Designing a minibinder for bacterial peptidase S24

Target, peptidase S24: MSISVLPRRRPLITDGSIASIHGLEIGAERSLPIFSMGVSAGFPSPAEDHLEGRLDLNEHLIPRPTSTFFVRAAGDSMIQAGIFDGDLLVVDRSIEQRKGRIVIASLHGEFTLKRLWQDGGQIELRPENENYESIKVTVDDAFAVWGVVTYVIHKL

Starting binder: LSLEDIVRIFNFGMNKAIDSGTTDALEQLRIFLRDSVKEFRKVGVEPSEAQLLRGFLAFAQIFPSDEVFQEALEHFEEIFEEVKEELDQ

This is the structural model for those sequences.
């Protein structure tokens, strides 16, 4: 019974920092075709010798499945944070958005990947690349933070 | 209230709507408004309709289509008044 953060049929409108957004489909009935085939939830396993060579990636990366979604990064606006074109990002809606967090945000209907900066009641969306400019957010903006990026998965 | 506090309150309200499990857009709007207004009031602030509308507009992408979102938006004022009446009791 997963609820997708974003509808699949809606076109993705972005500033070029996001290639795609994906939901995690965990319903009670199907919670775990992927989880149950790879791992046992909520354990330590009694067979630790071979499990020490195996990691439960779902439990490790997705502690709160109902608030988690995924993003493919695009472009180079976040390279100084170690996020490169094509990287897979794990994003969690339940984590408190604080300054210094890398977030998926929307501003005027466009999704963007940025570092969140908050100081003295001011909000900026900061790229991690000096070739891009920061965006100052005001009270008149239609601005939302959709979640905090917790992991970057970079394929070599 | 600072801008960061306002954004946090609206995220709280929208997460409540999402976490409710309802797929009814009007009920999602109602939960958003109810929980957002409650959070503002906890810090001694009465939010204006315009402020709440801006907060709701930021989450347009949660809805499956522009048509569904616009339908919810057409009932915004009515649902806001109902929520206010509910909370004032």
């Amino acid at each position: 019974m997963s609820i997708s953060v974003l509808p699949r049929r809606r076109p993705l409108i972005t500033d070029g920092s996001i290639a795609s957004i994906h939901g995690l489909e965990i319903g009670a009935e199907r919670s775990l075709p992927i989880f149950s085939m790879g791992v046992s939830a909520g354990f330590p396993s009694p067979a630790e010798d071979h499990l020490e060579g195996r990691l439960d990636l779902n439990e490790h990366l997705i502690p709160r499945p109902t608030s988690t979604f995924f993003v493919r990064a695009a472009g180079d606006s976040m390279i100084q944070a170690g996020i490169f074109d094509g990287d897979l990002l794990v994003v969690d809606r339940s984590i408190e958005q604080r300054k210094g967090r890398i977030v998926i945000a929307s501003l005027h209907g466009e999704f963007t990947l940025k570092r969140l900066w908050q100081d003295g009641g001011q909000i900026e969306l900061r790229p991690e690349n000096e070739n891009y400019e920061s965006i100052k957010v005001t009270v008149d903006d239609a601005f939302a933070v959709w979640g905090v990026v917790t992991y970057v998965i970079h394929k070599l | 209230l600072s801008l960061e506090d306002i954004v946090r309150i609206f995220n709280f309200g929208m997460n409540k709507a999402i976490d409710s499990g309802t797929t009814d857009a009007l009920e999602q709007l109602r939960i958003f408004l109810r929980d957002s207004v409650k959070e503002f009031r906890k810090v001694g602030v009465e939010p204006s309709e315009a402020q709440l509308l801006r907060g709701f507009l930021a989450f347009a992408q949660i809805f499956p289509s522009d048509e569904v979102f616009q339908e919810a938006l057409e009932h915004f004022e009515e649902i806001f008044e109902e929520v206010k009446e509910e909370l004032d009791q």

All structures and effects described here are computed predictions, and none comes from a binding experiment.

Step 1. Changing the binder's aspartate 5 to glutamate and glutamine 61 to proline is predicted to be neutral. Position 5, in helix 1, makes no lasting contact either way. In helix 3, Pro61 keeps the glutamine's contact with target Phe111 and adds Gly109, while binder Ser65 loses a backbone hydrogen bond to target Arg10. The starting design remains the reference.

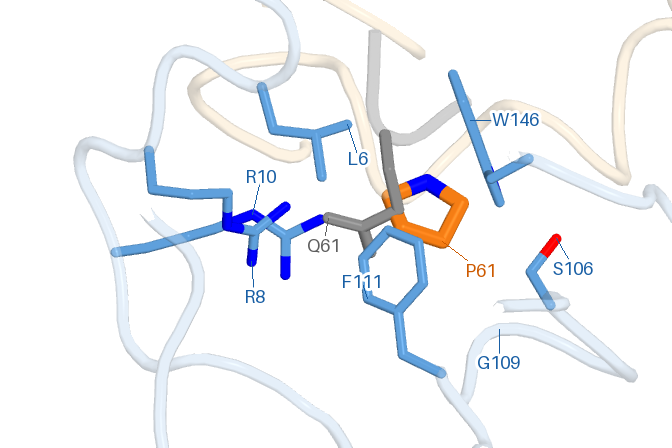
Glutamine 61 to proline near target Arg10, Gly109 and Phe111, with the old side chain gray, the new one orange and target residues blue. These views use one predicted model apiece and draw its polar contacts as dashes; some don't hold up in repeat predictions, and the text doesn't count them.

Step 2. Together, aspartate 19 to threonine, alanine 60 to isoleucine and proline 64 to threonine are predicted to be deleterious and are dropped. Uncharged Thr19 cannot keep the salt bridge to target Arg93. Positions 60 and 64 lose touch with target Arg10, and binder Ile62 leaves target Trp146. No single loss can be blamed.

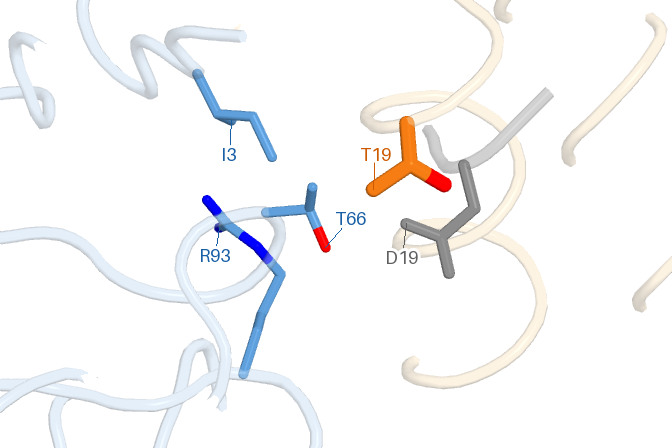
Aspartate 19 to threonine, with target Ile3, Thr66 and Arg93.

Step 3. With alanine 60 to lysine, the design is expected to be a stronger binder and becomes the reference. Lys60 only grazes target Arg10, giving up the alanine's backbone hydrogen bond. However, neighboring Gln61 now lies against target Ile13 and hydrogen bonds to its backbone, so the benefit may be indirect.

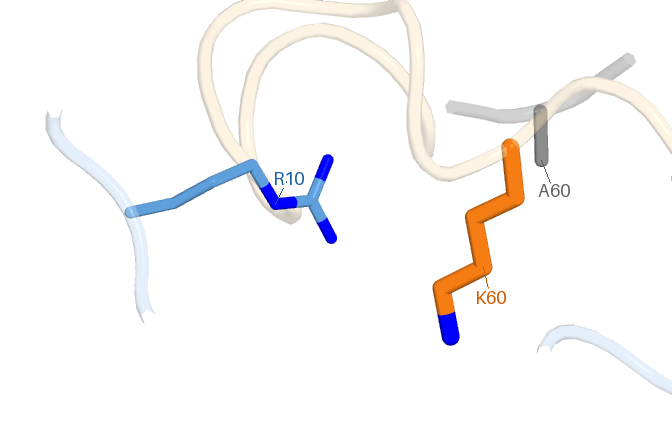
Alanine 60 to lysine beside target Arg10.

Step 4. Glutamate 4 to tryptophan is predicted to be tolerated, without gain, and the reference stands. The large ring in helix 1 keeps contact with target Gln118 and Ile123 and reaches Gln97 and Leu116. Binder Asn11 meanwhile loses its hydrogen bond to the target's Val145 backbone, perhaps offsetting the wider coverage.

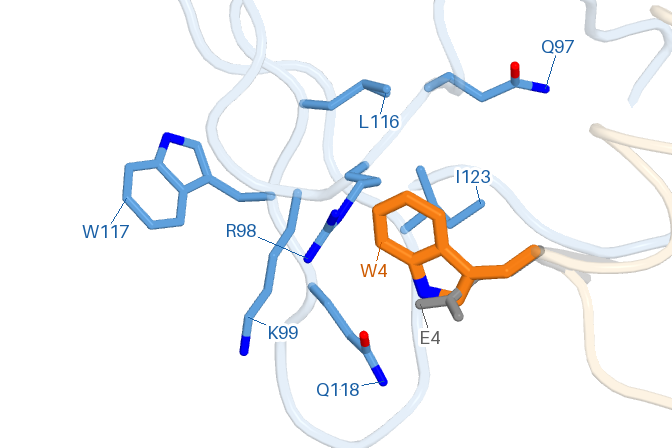
Glutamate 4 to tryptophan among target Gln97, Leu116, Gln118 and Ile123.

Step 5. Combining aspartate 19 to glutamate, phenylalanine 59 to isoleucine and lysine 60 to aspartate is predicted to be severely damaging and is discarded. In the reference, Asp19 pairs with target Arg93, Phe59 rests against Ala144, and Lys60 brushes Arg10. The variant cannot be placed reliably on the target, so the cause is unresolved.

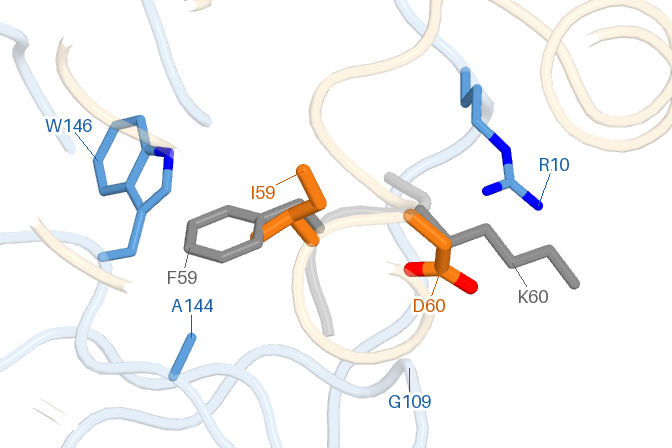
Lysine 60 to aspartate and phenylalanine 59 to isoleucine, with target Arg10, Gly109, Ala144 and Trp146.

Step 6. Threonine 23 to glycine is predicted to be neutral and is not kept. Neither residue at this loop position engages the target.

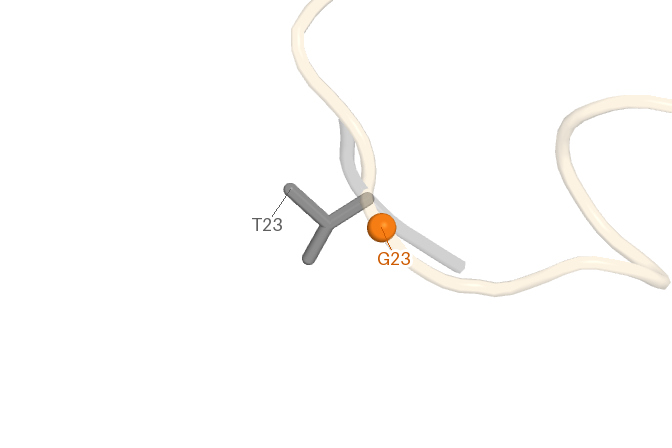
Threonine 23 to glycine, with no target residue near enough to draw.

Step 7. The pair asparagine 15 to phenylalanine and leucine 53 to lysine is predicted to be beneficial, giving a new reference. In helix 1, Phe15 trades a hydrogen bond to target Arg93 for packing against Arg93 and Trp146, both suitable partners for an aromatic ring. Position 53, in helix 3, stays out of contact, though lysine may suit the binder's own surface. The credit cannot be divided.

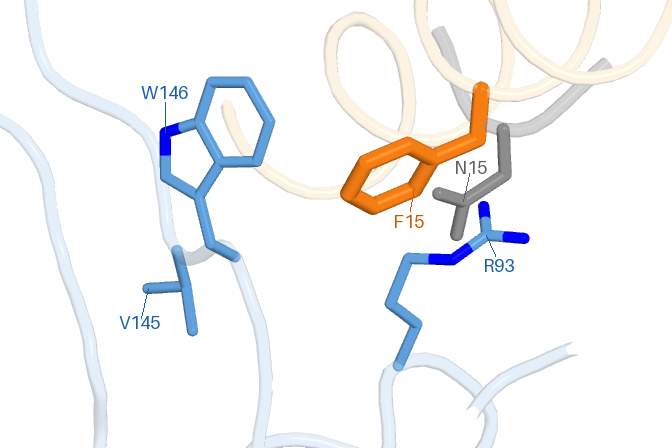
Asparagine 15 to phenylalanine near target Arg93, Val145 and Trp146.

Step 8. Isoleucine 62 to leucine gives a design that is expected to be a weaker binder, so isoleucine stays. Both isomers meet target Trp146 from helix 3, and the contacts do not explain the difference.

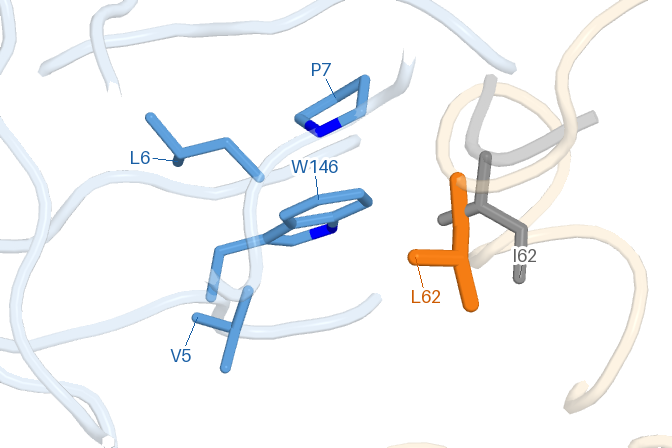
Isoleucine 62 to leucine beside target Val5, Leu6, Pro7 and Trp146.

Step 9. Glutamate 4 to tryptophan, phenylalanine 10 to arginine and phenylalanine 32 to tyrosine are jointly predicted to be advantageous, and all enter the reference. Trp4 loses the glutamate's hydrogen bond to target Gln118 but extends its packing to Gln97, Leu116 and Val145. Binder Arg10 hydrogen bonds to the target's Phe143 backbone, which Phe10 could not do, and binder Arg54 gains a salt bridge to target Asp140. Position 32, in helix 2, remains off the interface. Since Trp4 alone made no difference in step 4, the gain probably needs another of these substitutions or the newer background.

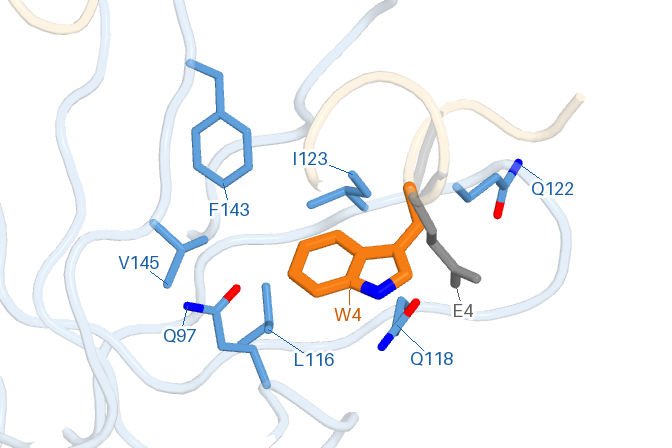
Glutamate 4 to tryptophan, with target Gln97, Leu116, Gln118, Ile123 and Val145.

Step 10. Aspartate 35 to glutamate, isoleucine 62 to leucine and phenylalanine 63 to leucine are predicted to be tolerated, leaving the reference unchanged. Position 35 makes no contact, and Leu62 still meets target Trp146. Loop position 63 hydrogen bonds to target Arg10 through its backbone, which leucine supplies too. The cost of Leu62 in step 8 evidently depends on context or is masked here.

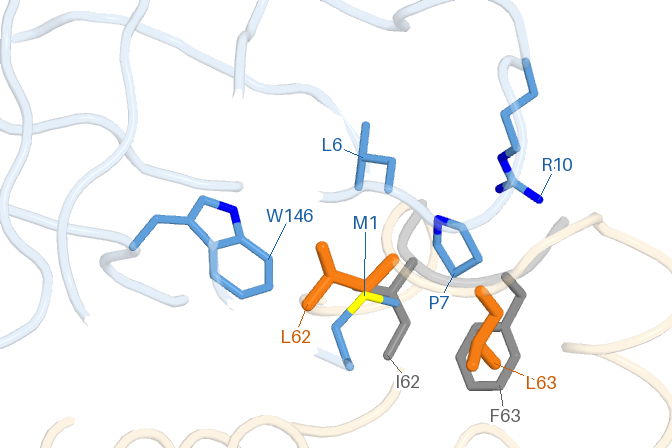
Isoleucine 62 to leucine and phenylalanine 63 to leucine near target Pro7, Arg10 and Trp146.

Step 11. The effect of phenylalanine 15 to asparagine with proline 64 to alanine is predicted to be neutral, and neither is adopted. Asn15 exchanges packing against target Ile3, Arg93 and Trp146 for hydrogen bonding to Arg93. Ala64 skims target Pro7 and Arg10 as proline does. The result cautions against crediting Phe15 alone for step 7.

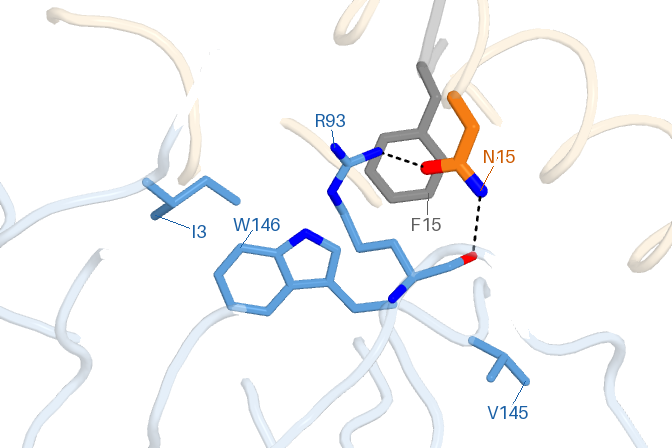
Phenylalanine 15 to asparagine, with target Ile3, Arg93 and Trp146.

Step 12. With glutamine 51 to lysine, alanine 58 to arginine and aspartate 66 to alanine, the design is expected to be a much weaker binder and is set aside. No dependable binding geometry emerges. In the reference, Gln51 hydrogen bonds to the target's Val139 backbone, Asp66 forms a salt bridge with target Arg10, and Ala58 nestles against target Ala142, Phe143 and Ala144. Crowding by arginine and loss of the charge pair are plausible causes, but neither is isolated.

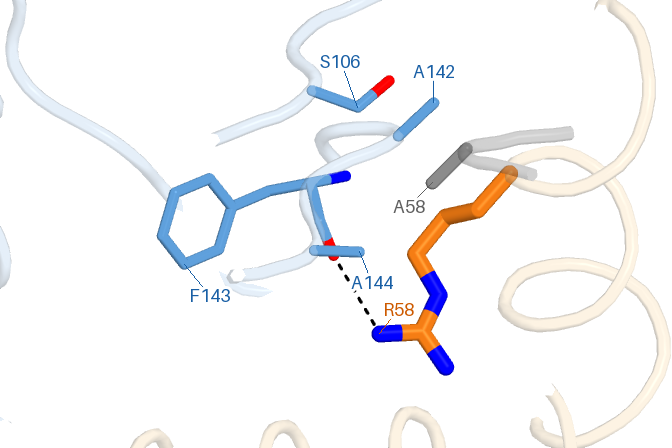
Alanine 58 to arginine beside target Ser106, Ala142, Phe143 and Ala144.

Step 13. On its own, proline 64 to alanine is predicted to be neutral, and the reference keeps proline. Either loop residue has only glancing contact with target Pro7 and Arg10, so the ring appears dispensable.

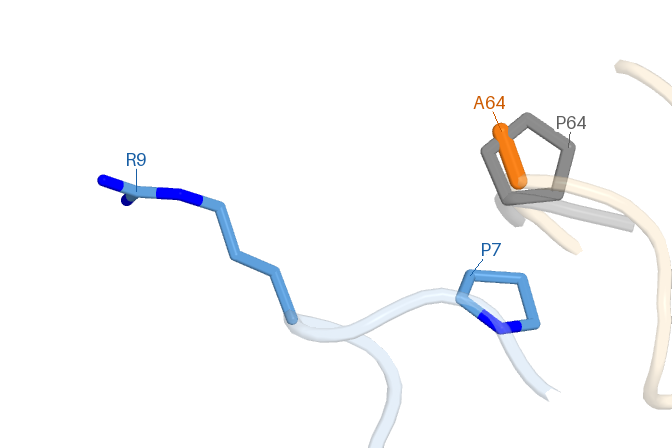
Proline 64 to alanine near target Pro7 and Arg9.

Step 14. Threonine 23 to glycine, applied to the current reference, is again predicted to be neutral and is left out. The position still lies away from the target.

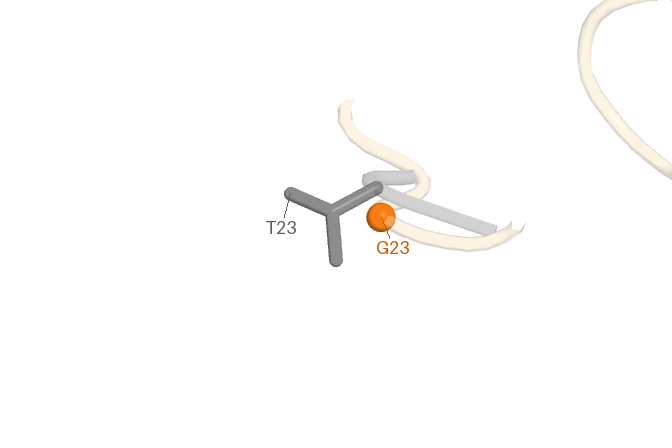
Threonine 23 to glycine, with no target residue within drawing range.

Step 15. Tryptophan 4 to tyrosine, arginine 54 to leucine and glutamine 61 to methionine are predicted to be tolerated as a set, and the reference holds. The smaller Tyr4 touches only target Gln97 and Gln118. Leu54 gives up the salt bridge to target Asp140 but lies along Asp140, Asp141 and Ala142. Met61 loses hydrogen bonds to the target backbone while contacting Arg10, Ile13 and Phe111. Nonpolar packing may compensate for the lost polar interactions.

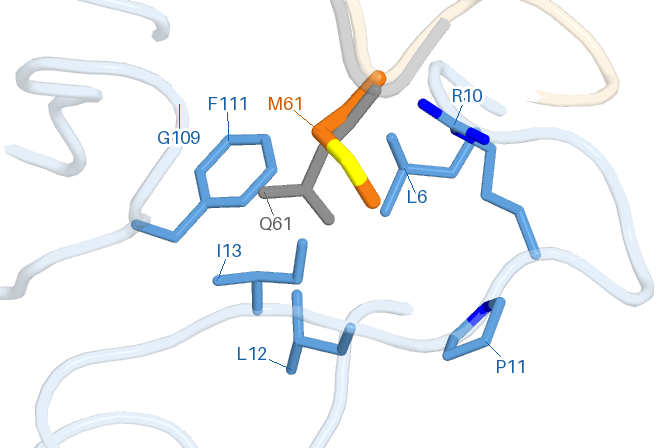
Glutamine 61 to methionine among target Arg10, Ile13, Gly109 and Phe111.

The best design is the reference from step 9, which carries Trp4, Arg10, Phe15, Tyr32, Lys53 and Lys60. It has a confidently modelled interface and is expected to be a much stronger binder than the starting design.

Final binder: LSLWDIVRIRNFGMFKAIDSGTTDALEQLRIYLRDSVKEFRKVGVEPSEAQLKRGFLAFKQIFPSDEVFQEALEHFEEIFEEVKEELDQ

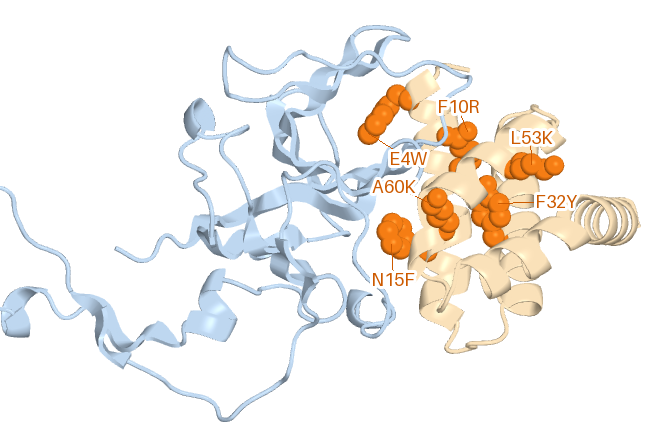
The final complex, with the target pale blue, the binder pale orange and side chains that differ from the start as orange spheres.

The predictions favor a binder whose helices 1 and 3 cover the target from Val139 to Trp146. Nonpolar residues carry much of this interface: binder Leu3 and Val7 meet target Ile123 and Phe143 respectively, small Ala58 fits against Ala142 to Ala144, and Ile18, Phe59 and Ile62 gather around Trp146. Around them, the favored design places acidic Asp19 and Asp66 opposite target Arg93 and Arg10, and uses binder Arg10, Asn11 and Gln51 to hydrogen bond to the target backbone. Lysine at binder position 60 is the only gain traced to a single substitution.

Binder positions 4, 15, 54 and 61 accept both polar and nonpolar side chains in the combinations tried, while 23 and 64 appear to matter little. The predictions argue for caution with leucine at 62 and against combinations that remove the acidic residues at 19 or 66, enlarge Ala58, or replace Phe59 and Lys60 together, although those penalties are seen only in groups of substitutions.